Interviewer: The target is the RQC P-site tRNA stabilizing factor from the Terrabacteria group. Where does the nanobody sit on it?

Designer: On a hydrophobic patch bordered by polar, often basic, side chains. All structures and binding outcomes here are computed rather than measured.

Interviewer: The target sequence is: MRLDKFLKVSRIIKRRTIANQACDQGRVKINGRVAKAAAEVKAGDVLEIQFGDRVMRYQILQVVESPSKEQVSELYKVI

The starting nanobody, numbered sequentially rather than by an antibody scheme, is: ELQLVESGGGLVQAGGSLTVSCAASGDINGFFSMGWSRQAPGKERELVAEIFFVGALEYADTVKGRFTISRDNAKNTLYLQMNSLKPEDTAMYYCAASTHLRGFEDADHWGQGTQVTVSG

Computed backbone of the complex, before any changes:
Amino acid sequence: MRLDKFLKVSRIIKRRTIANQACDQGRVKINGRVAKAAAEVKAGDVLEIQFGDRVMRYQILQVVESPSKEQVSELYKVI
Amino acid sequence: ELQLVESGGGLVQAGGSLTVSCAASGDINGFFSMGWSRQAPGKERELVAEIFFVGALEYADTVKGRFTISRDNAKNTLYLQMNSLKPEDTAMYYCAASTHLRGFEDADHWGQGTQVTVSG
């Protein structure tokens, strides 16, 4: 799944255009490396998102194409 | 602890301009988004303008071209410049911030509001 799509469907960054801009600004890393919006993500990957002076870290638990609202909390955990 | 304090509301004639301010007690650059909502008597609260951590801006259709959201990170202050005011813009204006990456609808910090009244 594309990184920007995962951010949207997981509701980490609910608006895909904002997720794209965050990637374009170098604010998103996969496993410690800055990633483009089109980068592939898989279970076990660690995402880092920088906004301002804060960095949020997420571990991807599963990738689901059309998750239900109830599944969203099962897609990742905050680390 | 983050506190949001609005100011600058008041009475203004239709066609006039007004700037409302939102002073934050903490660093505003660290939020996912900040913005302004308004609530007129008997109506639901509605989003007016939002600024995201990436710099993107969003406005309600009813205010596009008339209102401008901005922030001054050095002063930890969010602004809403309102031009060409209409009686329909009369409302309590609330500043809000979200630490959630899900956007403004999940804002977890709200100010007390500042009244804007447009007469004429």

Is the binder replacement Val54→His an upgrade or a downgrade?

Designer: A large predicted downgrade from the reference, meaning the best design so far. Val54, in CDR2, rests against the target's helical Ile18, Gln21, Ala22 and Gln25, with its backbone hydrogen-bonded to Gln25. Histidine yields no reliable pose, perhaps because its ring is too bulky.

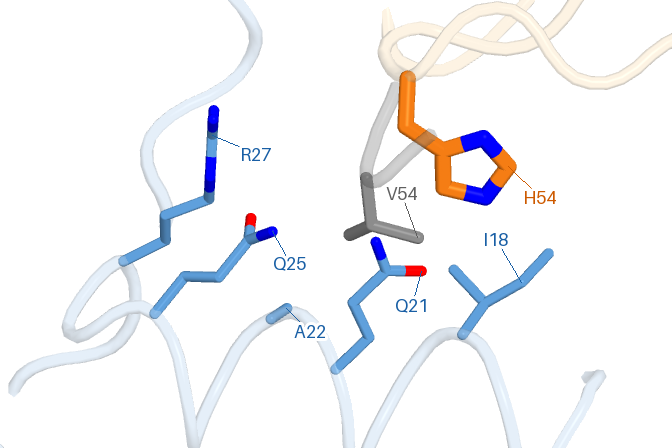
Val54→His beside target Ile18, Gln21, Ala22 and Gln25, with the old side chain gray, the new orange and target residues blue. Dashes in these pictures mark polar contacts in a single prediction; the description keeps to bonds found in a majority of the models.

Interviewer: Would Val54→Ser mature affinity?

Designer: No, predicted affinity erodes sharply. The binder cannot be placed confidently; serine may offer too little nonpolar surface to that helix.

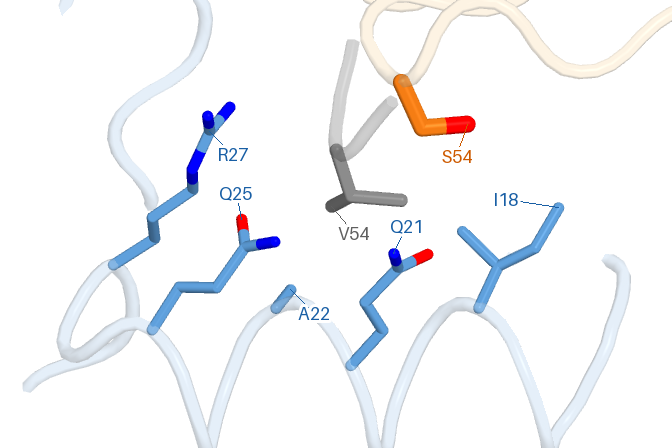
Val54→Ser beside target Ile18, Gln21, Ala22 and Gln25.

Interviewer: Does Leu101→Asp improve on the reference?

Designer: Yes, predicted binding improves greatly, and this becomes the reference. The CDR3 leucine touches target Ile12, Phe51 and Tyr58. Aspartate instead lies against target Lys14, hydrogen-bonding through its own backbone and to the lysine's backbone. Its charge plausibly suits this basic loop. The backbone of binder Gly30 also gains a hydrogen bond to target Arg54.

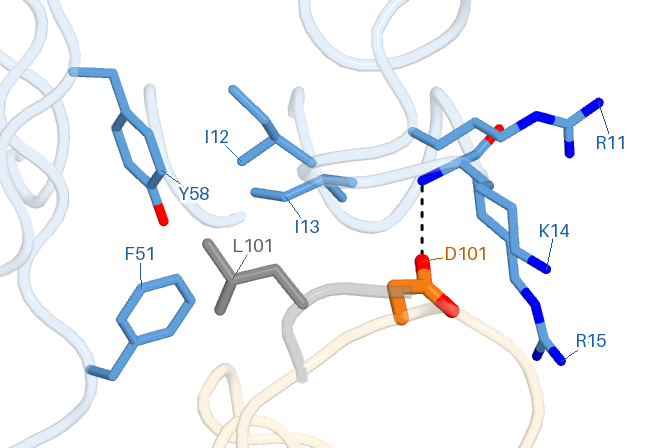
Leu101→Asp with target Ile12, Lys14, Phe51 and Tyr58.

Interviewer: What does Val54→Thr do to the interaction?

Designer: Nothing notable; the modelled interaction holds, and valine stays. Threonine gives up target Ile18, keeps the other contacts and adds a hydrogen bond to Gln21. Its branched, valine-like shape probably explains the tolerance.

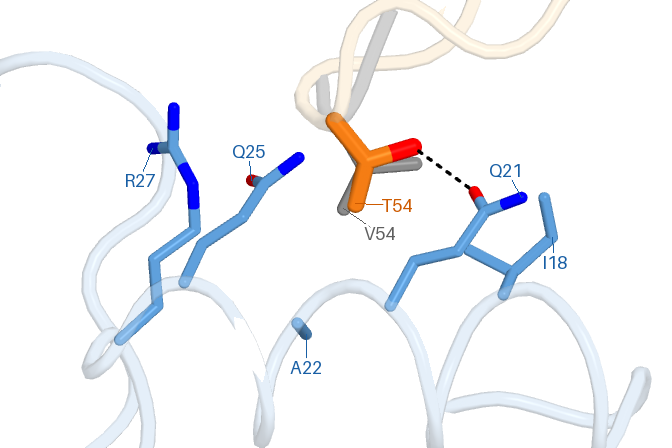
Val54→Thr beside target Ile18, Gln21, Ala22 and Gln25.

Interviewer: What would you expect from Asp101→Trp?

Designer: Expect much weaker binding. Tryptophan leans on target Lys14 and Arg15 without aspartate's hydrogen bonds, and binder Gly30 loses its bond to Arg54. Bulk seems a poor substitute for those polar contacts.

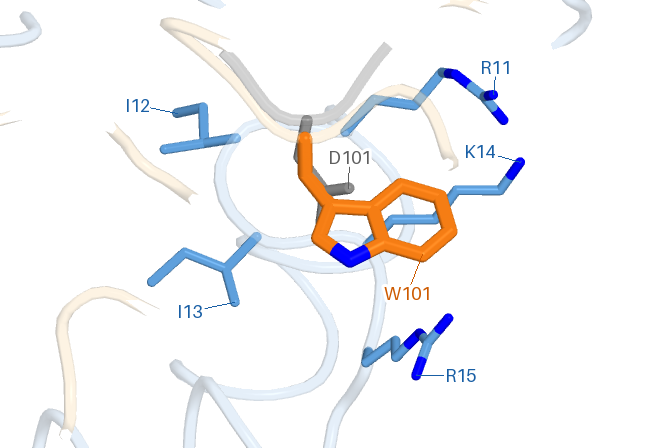
Asp101→Trp with target Lys14 and Arg15.

Interviewer: Would you keep Asp101→Asn or drop it?

Designer: Drop it; predicted binding suffers badly. Asparagine touches target Ile12 and Lys14, but its hydrogen bonds go to the backbones of Arg11 and Ile12. Since its size resembles aspartate's, charge or bonding pattern probably matters.

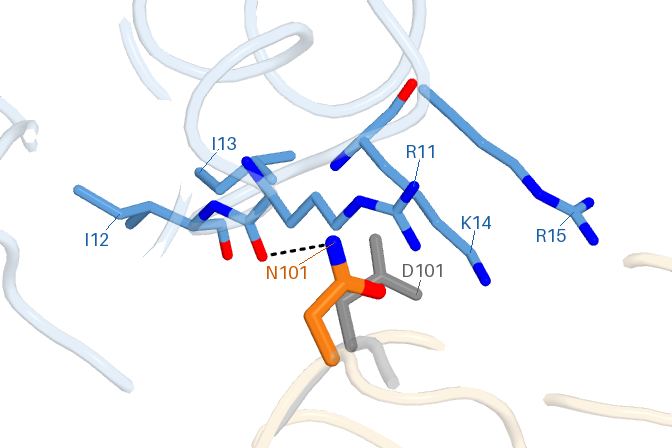
Asp101→Asn with target Arg11, Ile12 and Lys14.

Interviewer: Is Phe53→Met an upgrade or a downgrade?

Designer: A steep predicted downgrade. This CDR2 ring nestles among target Ile13, Ala22, Arg27 and Phe51. Flexible methionine gives no dependable complex, suggesting that hydrophobicity alone is insufficient.

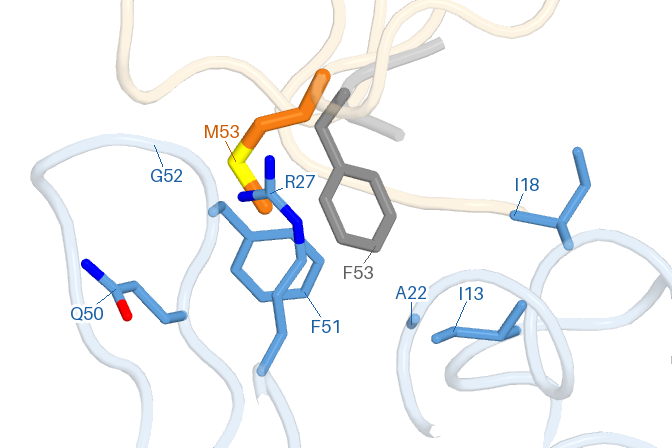
Phe53→Met, laid onto the earlier design's pose, with target Ile13, Ala22, Arg27 and Phe51.

Interviewer: Is Phe31→Val an affinity-maturing step?

Designer: No, predicted affinity stays flat, so phenylalanine remains. This CDR1 residue only grazes target Phe51 and Arg54, so apparently little is lost when valine makes no lasting contact.

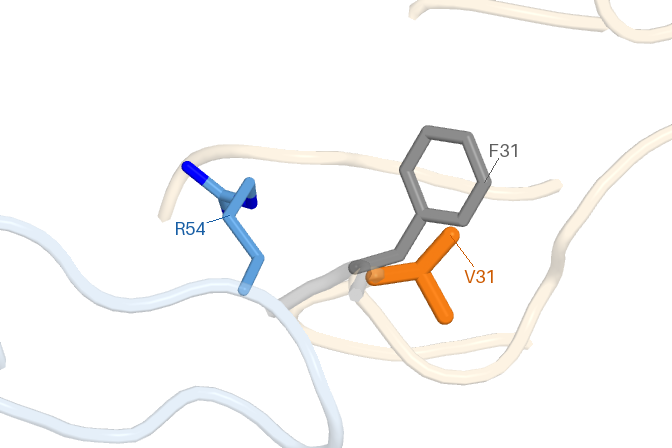
Phe31→Val with target Arg54.

Interviewer: Does Phe32→Trp bind better than the reference?

Designer: No, computed binding declines markedly. In CDR1, phenylalanine touches target Phe51, while tryptophan also reaches Ile13 and Ile18. However, binder Gly30 loses its bond to Arg54, so the larger ring may displace the loop.

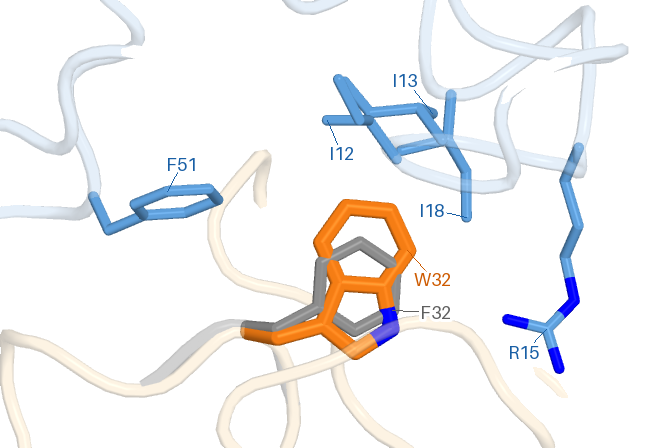
Phe32→Trp with target Ile13, Ile18 and Phe51.

Interviewer: Say what Asn29→Ser does to the interaction.

Designer: It is predicted to hold steady, and asparagine stays. This CDR1 residue lies against target Asp53, with a hydrogen bond between their backbones. Serine makes its own hydrogen bond to Asp53, apparently an even trade.

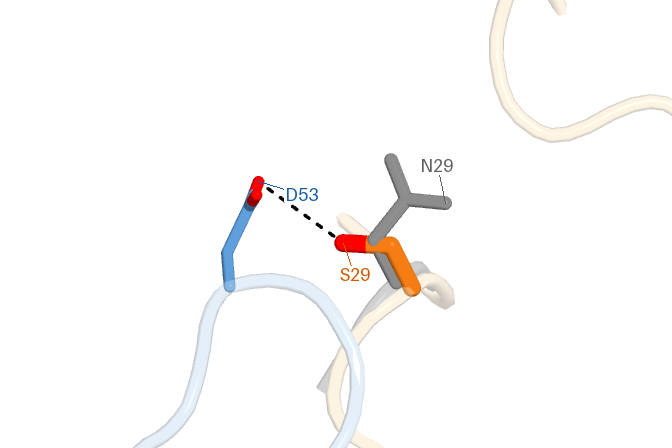
Asn29→Ser with target Asp53.

Interviewer: What should we expect from Val54→Leu?

Designer: Expect far weaker binding. Valine's fit against the helix gives way to no convincing pose. Leucine is also nonpolar, but longer and branched farther out, which points to a shape requirement.

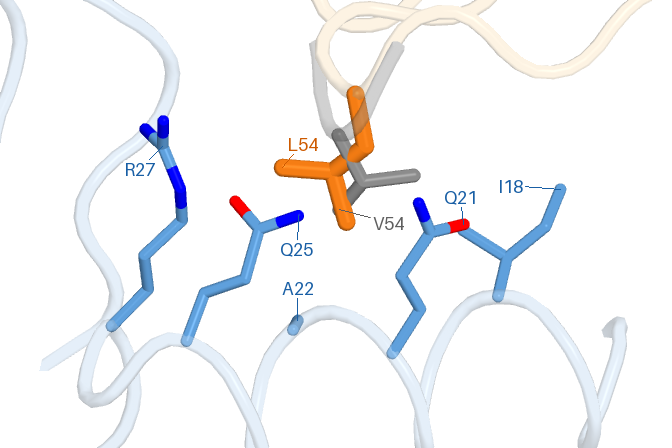
Val54→Leu beside target Ile18, Gln21, Ala22 and Gln25.

Interviewer: Keep or drop Phe53→Ser?

Designer: Drop it; modelled binding suffers severely. No trustworthy arrangement emerges, presumably because serine cannot fill the ring's space between target Ile13, Ala22, Arg27 and Phe51.

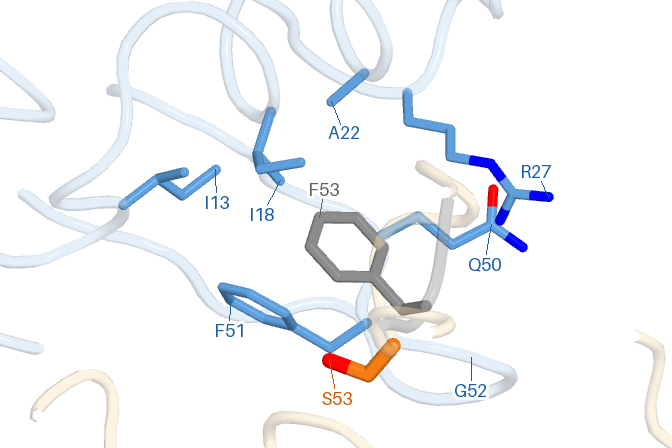
Phe53→Ser with target Ile13, Ala22, Arg27 and Phe51.

Interviewer: And Thr99→Leu, upgrade or downgrade?

Designer: A predicted upgrade, and the new reference. Threonine in CDR3 merely brushes target Arg54, whereas leucine settles against it and adds a hydrogen bond from its backbone. Arginine's long stem can suit a nonpolar neighbor. Meanwhile, binder Asp101 exchanges its own backbone's bond to Lys14 for a salt bridge.

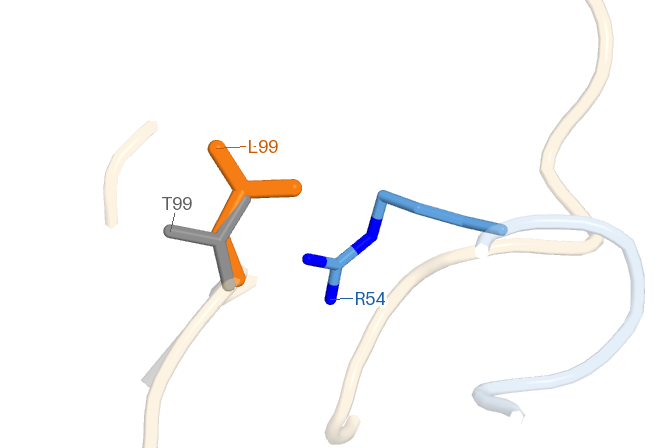
Thr99→Leu with target Arg54.

Interviewer: Would Gly30→Trp mature affinity?

Designer: Yes, predicted affinity rises, and this step is carried forward. Tryptophan retains the CDR1 backbone bond to target Arg54 and covers Asp53 and Arg54, probably supplying surface that glycine lacks. Binder Asn29 now touches target Gly52, binder Phe32 reaches Ile18, and binder Phe53's backbone bonds to Arg27, although Asp101's salt bridge disappears.

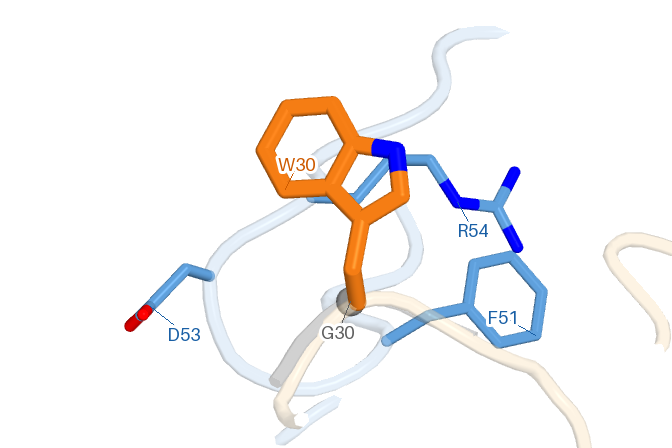
Gly30→Trp with target Phe51, Asp53 and Arg54.

Interviewer: Against that reference, does Ala56→His improve binding?

Designer: No, predicted binding is on a par, so alanine stays. It skims target Ile18 and Gln21 from CDR2; histidine makes fuller contact with Ile18, to no evident benefit.

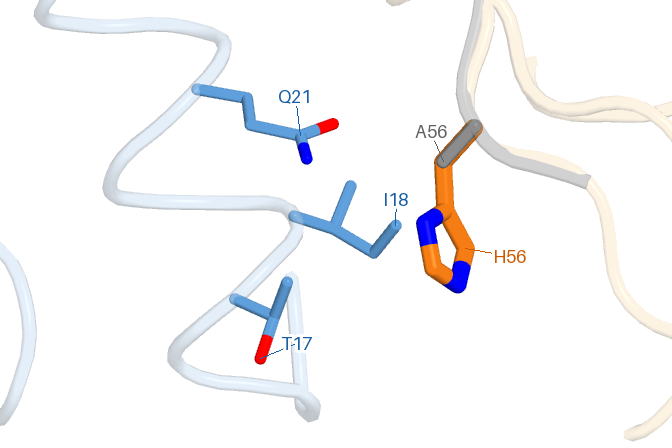
Ala56→His with target Thr17, Ile18 and Gln21.

Interviewer: How does Asp27→His affect the interaction?

Designer: The computed interaction hardly changes, and aspartate remains. Histidine removes a CDR1 negative charge near target Asp53, then touches and hydrogen-bonds to that residue. These favorable-looking contacts don't explain the flat result.

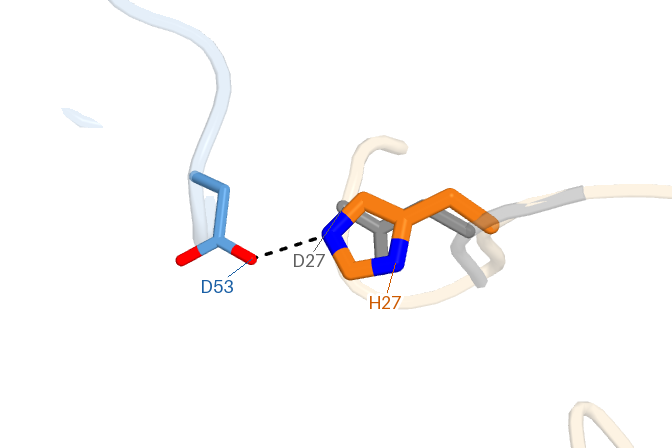
Asp27→His with target Asp53.

Interviewer: What would you expect with Leu99→Ser?

Designer: Expect a large loss of binding. Serine lacks leucine's steady hold on target Arg54, and binder Asn29 loses its packing against Gly52 and Asp53 and its backbone bond with Asp53. Leucine may therefore also support the CDR1 contacts.

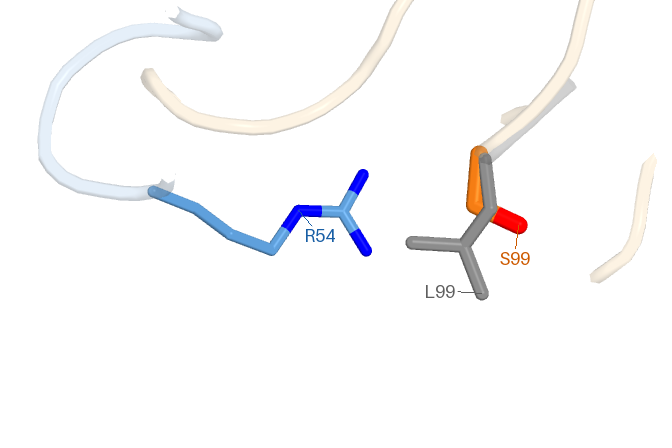
Leu99→Ser with target Arg54.

Interviewer: Would you keep Asp101→Gln?

Designer: Drop it; predicted binding suffers. Glutamine still touches target Lys14 but loses the hydrogen bonds, and binder Phe53 parts from Ile13. A longer, neutral side chain seems less suited to this loop.

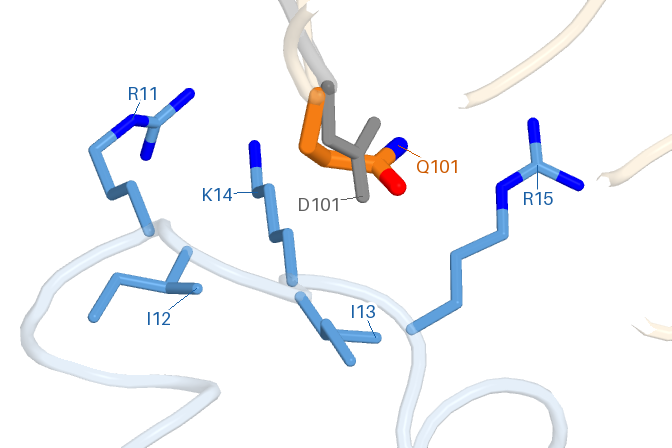
Asp101→Gln with target Ile13 and Lys14.

Interviewer: On the present reference, is Val54→Ser an upgrade or a downgrade?

Designer: A large predicted downgrade again. Serine hydrogen-bonds to target Gln21 and keeps the backbone bond to Gln25, but valine's packing vanishes. The binder also loses Asn29's contact with Gly52, Phe32's with Ile18 and Phe53's bond to Arg27. Threonine makes the Gln21 bond too and is tolerated, so packing is the likely difference.

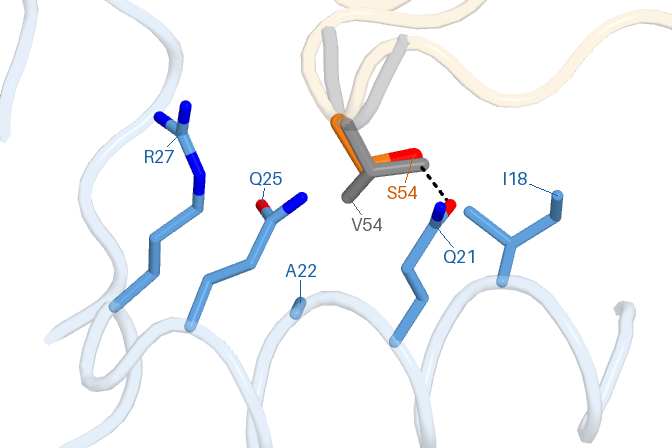
Val54→Ser beside target Ile18, Gln21, Gln25 and Arg27.

Interviewer: Which design comes out best overall?

Designer: The one carrying Gly30→Trp/Thr99→Leu/Leu101→Asp. It is predicted to bind far better than the start, with a confidently modelled interface.

Its sequence is: ELQLVESGGGLVQAGGSLTVSCAASGDINWFFSMGWSRQAPGKERELVAEIFFVGALEYADTVKGRFTISRDNAKNTLYLQMNSLKPEDTAMYYCAASLHDRGFEDADHWGQGTQVTVSG

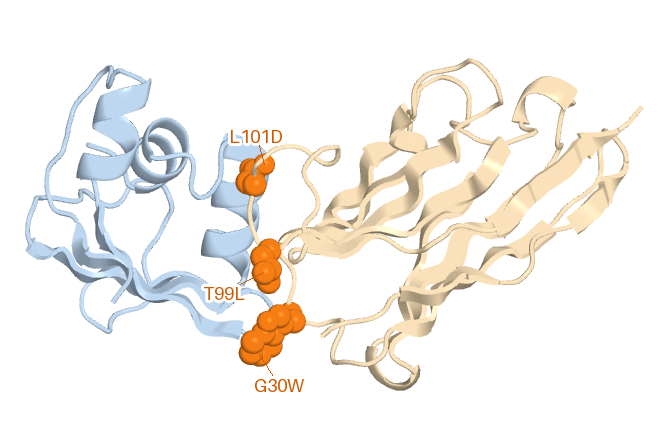
The whole final complex, with the target pale blue, the binder pale orange and side chains differing from the start as orange spheres.

Interviewer: What does this target want from a binder?

Designer: The predictions favor a closely fitted hydrophobic center: binder Phe53 against target Ile13, Ala22, Arg27 and Phe51, phenylalanine rather than tryptophan at 32, and compact, branched valine or threonine at 54. Around it, they favor Asp101 hydrogen-bonded to target Lys14, and large nonpolar side chains, Leu99 and Trp30, against target Arg54. Binder Phe52 and Glu58 also engage target Arg15, though no step tests them.

They disfavor histidine, leucine or serine at 54, methionine or serine at 53, serine at 99, and every neutral residue tried at 101. The replacements at 27, 29, 31 and 56 make little predicted difference, so an added contact alone is no reason to expect tighter binding.